User: How can a nanobody hold on to a mostly helical protein surface, where its side chains must displace water and fit the shape underneath? The target is an SCD domain-containing protein from Euteleostomi, possibly a single domain of it.

Target sequence: MMNSIFRGVFVHRYRDRLADIRATCIEELGLWLKMDPDNFLNDRCLKYLGWTLYDKQSPVRLQCVRALQGLYQEKEFIGRLELFTNRFKERILSMVLDKDPDVAVEVVNLLVSLLM

Starting nanobody: QVQLQESGGGLVQAGGSLRLSCAASGFTIGSNIMGWYRQAPGKEREFVAWIIRERLTVYADSVKGRFTISRDNAKNTVYLQMNSLKPEDTAVYYCARLSISGSSYSLYWGQGTQVTVSS

Modelled complex:
Amino acid sequence: MMNSIFRGVFVHRYRDRLADIRATCIEELGLWLKMDPDNFLNDRCLKYLGWTLYDKQSPVRLQCVRALQGLYQEKEFIGRLELFTNRFKERILSMVLDKDPDVAVEVVNLLVSLLM
Amino acid sequence: QVQLQESGGGLVQAGGSLRLSCAASGFTIGSNIMGWYRQAPGKEREFVAWIIRERLTVYADSVKGRFTISRDNAKNTVYLQMNSLKPEDTAVYYCARLSISGSSYSLYWGQGTQVTVSS
């Protein structure tokens, strides 16, 4: 029941014109991906993270990178993320040059953790 | 061959300073993302600092205001100036290079240099 309520709210809020709402939405998605991977760790939900990497507002991109960091820290998830990683690899790599230094730093840290 | 060679580690009293150097060969540092990580005994390797592009520097919260990363492109060398050292800074310090080429990326480490801060 709780995940159905989240999904219903999420599909409208991840595109909200207010960046704070979009960032909160992505933060919550990141938590649900880790808490209930059987229902959430799938291509549909991961696409929302992938699209959010392109958000025009840096606080939203920052939350997206932080959500990805949380997923990649879980070793059991790495294989399930393979398609996502291959699909968005070039975008993630380009974000080391993000104009927001907080985003750039978190992306560098993400890439290093993937190679360790 | 790409090589990173750290130097400048040693034993220092708390409150003291050290300057670490990372001499690079096989590539030019000016076009790369260079950084420092450290690993204390029994702990995971942790972030210390990055220098990205010419002037974007970023620090771990635990070292802000005390450590300064810099580079000298003419000497192909990255530095870490460490001031106000604490026993908690005791670790092996590793120079790092994050290389990005097209759709590939790779991480190179030096062999590390030991820093020991005594009380």

Expert: Burying nonpolar surface generally helps, provided shapes match and polar groups keep their partners. Every structure and binding verdict here comes from computation, not experiment. Each mutant is compared with the baseline, the best design so far. Swaps are always in the binder, and numbering runs sequentially along each chain rather than by an antibody scheme.

User: What does p.Ser104Ala + p.Leu107Asp do?

Expert: It is predicted to diminish binding. In CDR3, it removes a hydroxyl and trades a hydrophobic side chain for an acid. Neither the start nor this mutant can be placed reliably on the target, so contacts cannot explain the result.

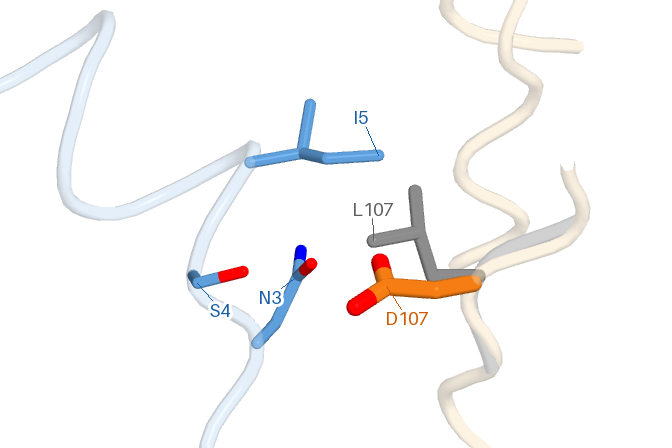
The swap p.Leu107Asp near target Asn3, Ser4 and Ile5, with the old binder overlaid on the new pose, the old side chain gray, the new orange and target residues blue. Throughout, dashed lines are the polar contacts of just the one model drawn; the text counts only contacts that most of the models share.

User: And p.Leu56Ile + p.Leu107Ile?

Expert: The calculation disfavors it. Both positions, in CDR2 and CDR3 respectively, stay hydrophobic but now branch closer to the backbone. The binding mode remains uncertain.

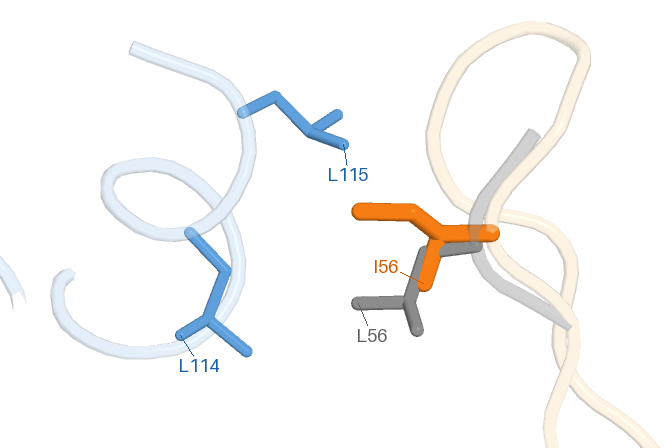
The swap p.Leu56Ile near target Leu114 and Leu115, old binder overlaid on the new pose.

User: What about p.Ile33Tyr + p.Ser103Arg?

Expert: This is expected to be a weaker binder. CDR1 gains an aromatic ring and CDR3 a long, positive side chain, with no dependable partner identified for either.

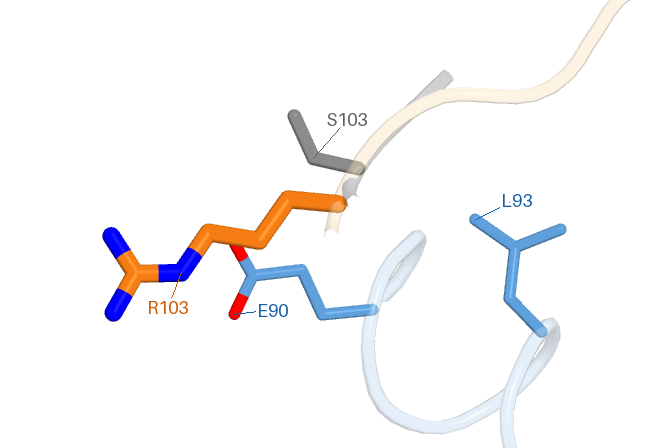
The swap p.Ser103Arg with target Glu90 and Leu93.

User: How does p.Ser103His fare alone?

Expert: It is disfavored by the calculation. Here the cost belongs to one swap, a small hydroxyl side chain giving way to an imidazole ring, though the structural cause is unclear.

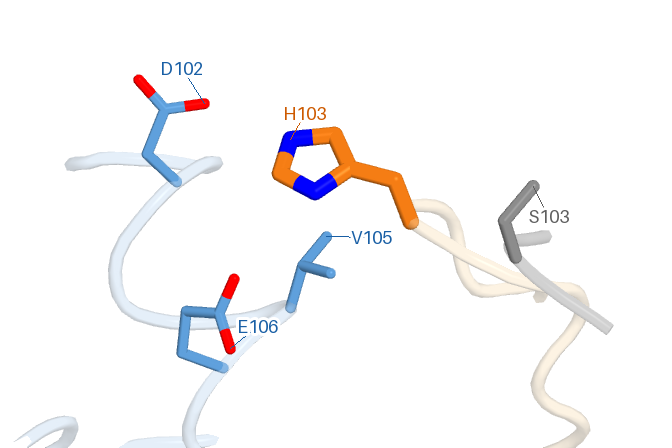
The swap p.Ser103His near target Asp102, Val105 and Glu106, old binder overlaid on the new pose.

User: And p.Gly102Leu + p.Leu107Asp?

Expert: Predicted binding diminishes. CDR3 loses a flexible glycine and acquires a negative charge. Both mutants carrying Asp107 fall behind, but neither isolates it.

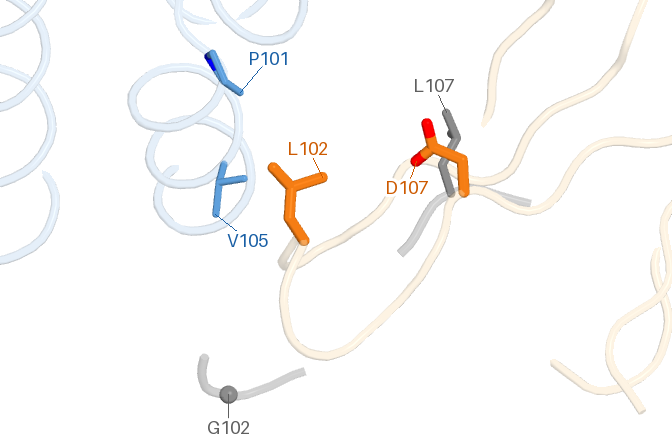
The swaps p.Gly102Leu + p.Leu107Asp near target Pro101 and Val105, old binder overlaid on the new pose.

User: What happens with p.Ser106Arg + p.Leu107Val?

Expert: A weaker binder is expected. These adjacent CDR3 swaps add a positive charge and shorten a hydrophobic side chain. The pose is too doubtful to say which matters.

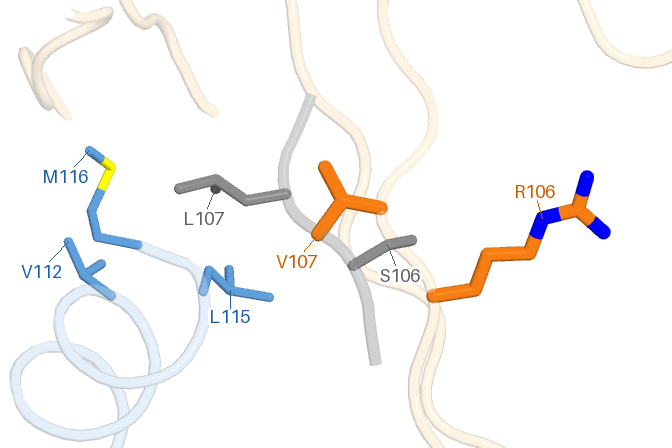
The swaps p.Ser106Arg + p.Leu107Val with target Val112, Leu115 and Met116.

User: And p.Trp50Ile + p.Ser103Trp?

Expert: The pair is predicted to diminish binding. CDR2 gives up a broad indole ring while CDR3 gains one, and the nanobody still has no trustworthy placement.

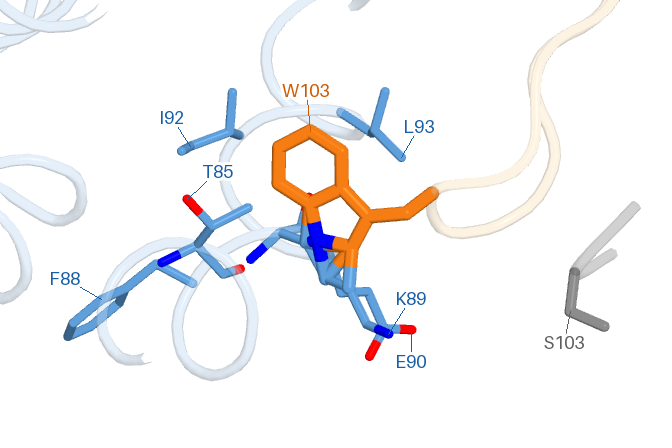
The swap p.Ser103Trp near target Phe88, Lys89 and Leu93, old binder overlaid on the new pose.

User: What about p.Trp50Ile + p.Ser104Trp?

Expert: The calculation disfavors this too, so the start remains the baseline. The added ring lies one residue further along CDR3. Losing binder Trp50 could be the shared cost, but so could extra bulk in that loop.

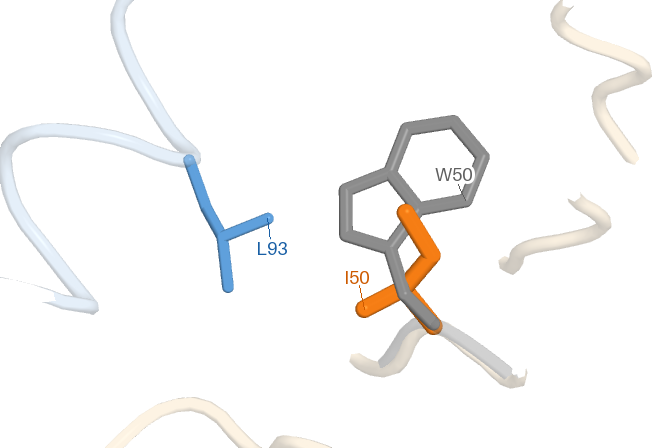
The swap p.Trp50Ile near target Leu93, old binder overlaid on the new pose.

User: How does p.Arg55Asp + p.Ser106Leu fare?

Expert: It is predicted to boost binding, and both swaps enter the baseline. A credible pose now appears, in which Leu106 in CDR3 grazes target Leu115, while Asp55 in CDR2 makes no consistent target contact. So little contact hardly explains the gain. The charge reversal or the leucine may act indirectly, perhaps through loop shape, and neither can be credited alone.

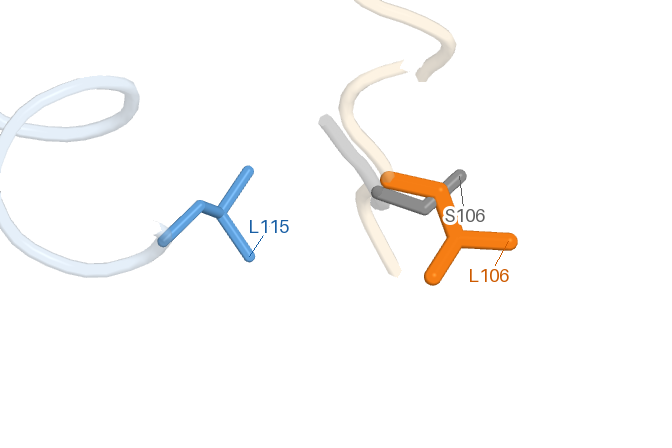
The swap p.Ser106Leu with target Leu115.

User: And p.Tyr105Met?

Expert: The calculation favors it, and Met105 is carried forward. The CDR3 tyrosine rests against target Lys89, Leu93, Leu111 and Leu115. Methionine keeps those leucines, gives up Lys89 and adds target Leu114, while binder Ser103 stops packing against target Glu90. A plausible reading is that a flexible, nonpolar chain fits this leucine cluster better than a rigid ring tipped with a hydroxyl.

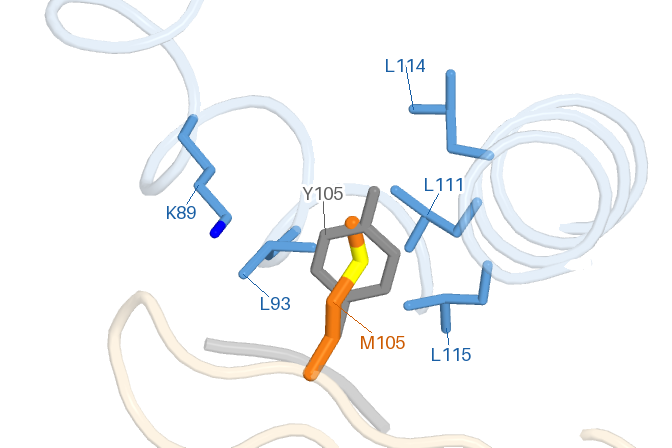
The swap p.Tyr105Met with target Lys89, Leu93, Leu111, Leu114 and Leu115.

User: What does p.Leu98Ser + p.Met105Thr do?

Expert: It is expected to be a far weaker binder. In the baseline's CDR3, Leu98 brushes target Val108, Leu111, Val112 and Leu115, and Met105 lies on the leucine cluster. With both made smaller and polar, no reliable pose remains, probably because these side chains cover an oily surface poorly.

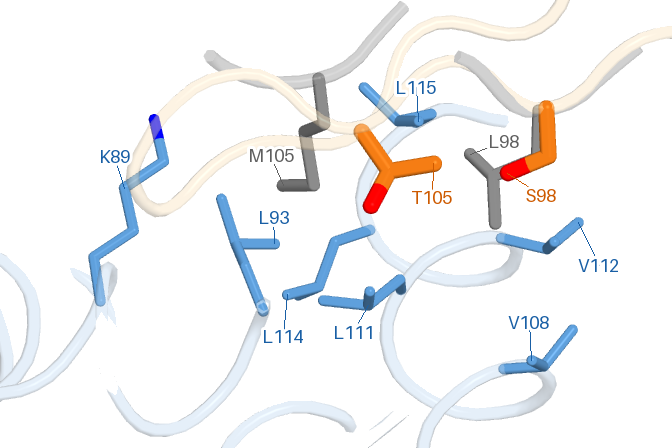
The swaps p.Leu98Ser + p.Met105Thr near target Leu93, Val108, Leu111 and Leu115, mutant overlaid on the earlier pose.

User: What about p.Met105Val + p.Leu106Phe?

Expert: Predicted binding is essentially unchanged, and the baseline stays. Binder Val105 retains target Leu93 and Leu115 but loses Leu111 and Leu114. Binder Phe106 only skims target Leu115, as leucine does. In this pairing, methionine's full reach seems dispensable.

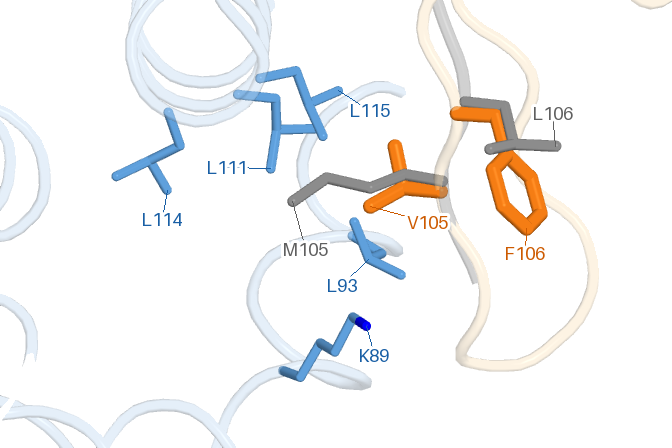
The swaps p.Met105Val + p.Leu106Phe with target Leu93, Leu111, Leu114 and Leu115.

User: And p.Leu56Phe + p.Ser103Tyr?

Expert: The calculation strongly disfavors it. Baseline Leu56 sits against target Pro101 and Val105, and binder Ser103 has a backbone hydrogen bond with target Lys89. With aromatic rings at both positions, the placement becomes uncertain. Crowding is possible, but cannot be assigned to either ring.

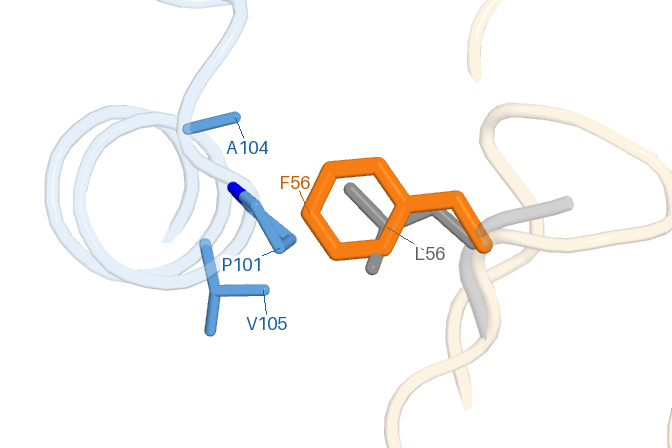
The swap p.Leu56Phe near target Pro101, Ala104 and Val105, mutant overlaid on the earlier pose.

User: How does p.Ile100Val + p.Met105Leu fare?

Expert: It is predicted to diminish binding sharply. In the baseline, Ile100 of CDR3 presses on target Leu93 and Val96, and Met105 shares Leu93. The mutant has no dependable pose, although both replacements are hydrophobic. Shape may therefore matter as well as oiliness, but the contacts do not explain so large a drop.

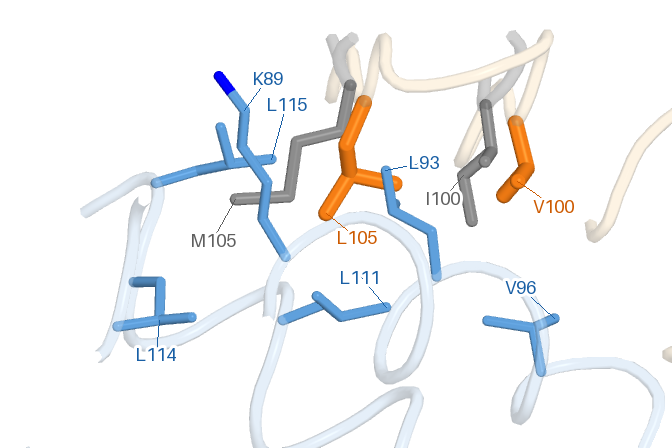
The swaps p.Ile100Val + p.Met105Leu with target Leu93, Val96, Leu111 and Leu115.

User: What happens with p.Arg53Gln + p.Leu56Phe?

Expert: A much weaker binder is expected. Arg53 in CDR2 lightly touches target Asp98, Lys99, Pro101 and Ala104, whereas glutamine settles against target Leu97. Binder Phe56 keeps target Pro101 but loses Val105. Elsewhere, binder Leu107 gains target Val112, while binder Tyr37 and Met105 lose target Met116 and Leu114 respectively, suggesting a shift across the interface. Both mutants with Phe56 do badly, though each carries another swap.

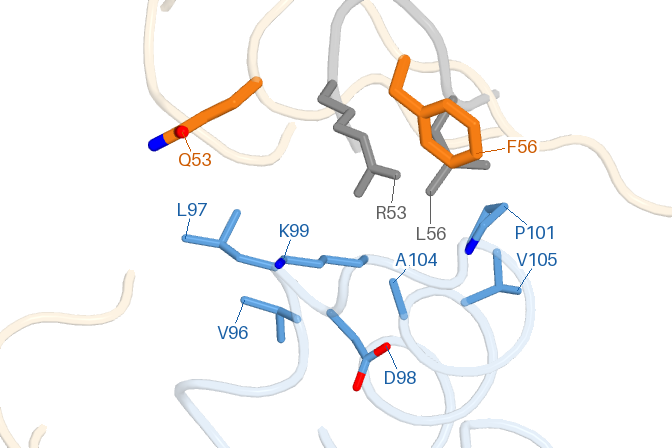
The swaps p.Arg53Gln + p.Leu56Phe with target Leu97, Asp98, Pro101 and Val105.

User: And p.Arg53Trp + p.Ser104Ile?

Expert: This is heavily disfavored by the calculation. A bulky ring replaces the flexible, positive arginine beside the target loop bearing Asp98 and Lys99. Binder Ser104, which just reaches target Leu93, becomes larger and branched. Either could disturb the fit, but there is no reliable pose to show how.

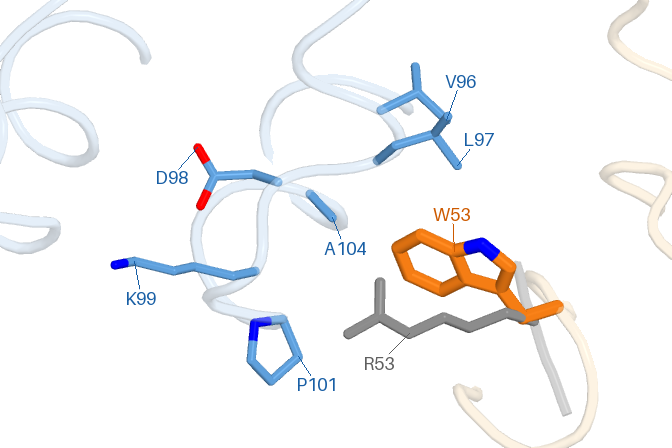
The swap p.Arg53Trp with target Leu97, Asp98, Lys99 and Pro101.

User: What about p.Gly102Tyr + p.Leu107Glu?

Expert: Predicted binding diminishes greatly. Baseline Gly102 grazes target Glu90 and Leu93, and binder Leu107 leans on target Leu115. The mutant cannot be placed with confidence. A carboxylate probably suits that nonpolar neighbor poorly, and tyrosine may also restrict the loop.

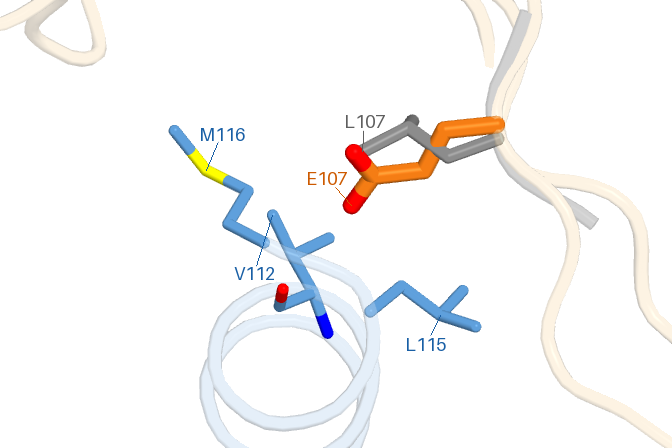
The swap p.Leu107Glu near target Val112, Leu115 and Met116, mutant overlaid on the earlier pose.

User: What does p.Ile52Met + p.Met105Tyr do?

Expert: It is expected to be a far weaker binder. Ile52 in CDR2 fits against target Val105 and Val108, whereas methionine only brushes target Val96 and Ala104. Binder Leu56 also loses target Val105. The restored binder Tyr105 keeps target Leu93, Leu111 and Leu115 but misses Leu114. Tyrosine already ranks below methionine there, and looser CDR2 packing likely adds to the cost.

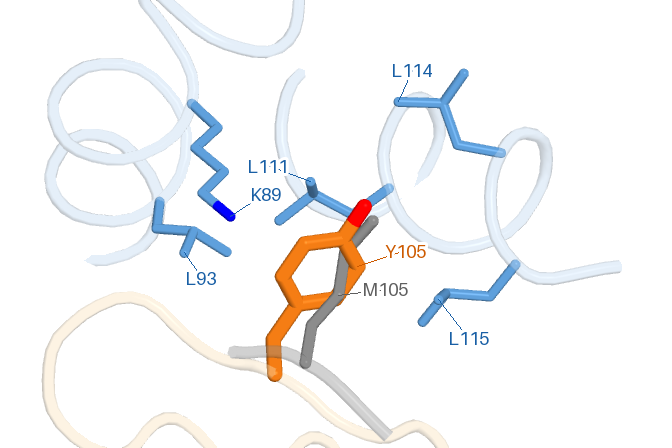
The swap p.Met105Tyr with target Leu93, Leu111, Leu114 and Leu115.

User: And p.Ile100Val + p.Leu106Gly?

Expert: The pair is predicted to boost binding, and both swaps join the baseline. Binder Val100 keeps isoleucine's partners, target Leu93 and Val96, and Gly106 still grazes target Leu115. Binder Leu107 gains target Met116. In exchange, binder Ile33 loses target Val108, binder Met105 loses target Leu111, and the backbone hydrogen bond between binder Ser103 and target Lys89 disappears.

Glycine may let CDR3 settle differently, though neither swap is isolated. Since Val100 is tolerated here, its poor showing alongside Leu105 may reflect that leucine or the combination.

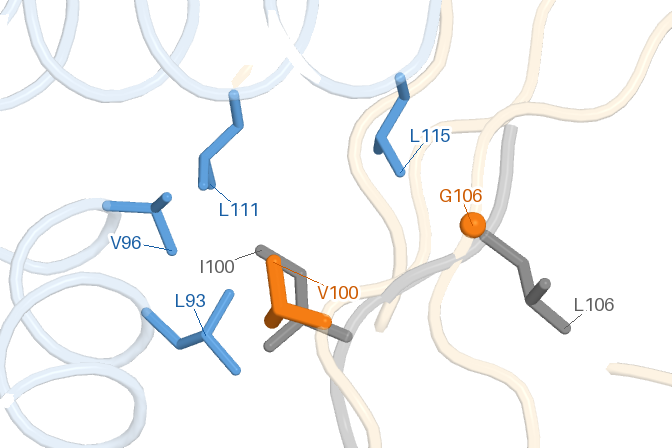
The swaps p.Ile100Val + p.Leu106Gly with target Leu93, Val96, Leu111 and Leu115.

User: Which design ranks highest overall?

Expert: That mutant does. Relative to the start, it carries p.Arg55Asp + p.Ile100Val + p.Tyr105Met + p.Ser106Gly. It is expected to be a far stronger binder, and its interface is modelled with confidence.

Final nanobody: QVQLQESGGGLVQAGGSLRLSCAASGFTIGSNIMGWYRQAPGKEREFVAWIIREDLTVYADSVKGRFTISRDNAKNTVYLQMNSLKPEDTAVYYCARLSVSGSSMGLYWGQGTQVTVSS

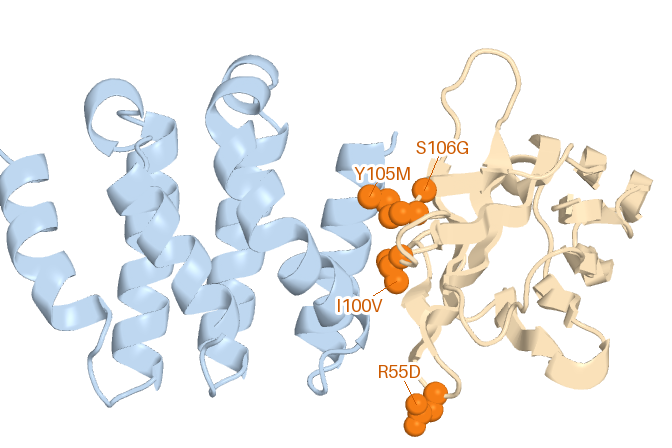
The whole final complex, target pale blue and binder pale orange, with side chains that differ from the start as orange spheres.

User: So what does this target want from a binder?

Expert: The predictions favor well-fitted hydrophobic cover for its helical face. In CDR3, Val100 meets target Leu93 and Val96, Met105 bridges target Leu93 and Leu115, and Leu107 covers target Leu115 and Met116. Methionine over tyrosine at binder position 105 is the only gain traced to a single swap, while position 106 needs no large side chain.

In CDR2, aliphatic Ile52, Leu56 and Val58 gather around target Val105, with Ile52 also reaching target Val108 and Leu56 target Pro101. The ring of binder Trp50 spans target Val108 and Val112, and binder Arg53 supplies a hydrogen bond to the backbone of target Asp98. Ile33 in CDR1 rests on target Val96, and the framework aromatics Tyr37 and Trp109 lie against target Met116.

The calculation disfavors mutants with acids at binder position 107, small polar residues at 98 and 105, aromatic rings at 56 or 103, or replacements for Trp50, Ile52 or Arg53. Most of these warnings come from paired swaps, so they are tentative for any one position. Overall, the predictions favor keeping the central contacts nonpolar and judging even conservative swaps together with their neighbors.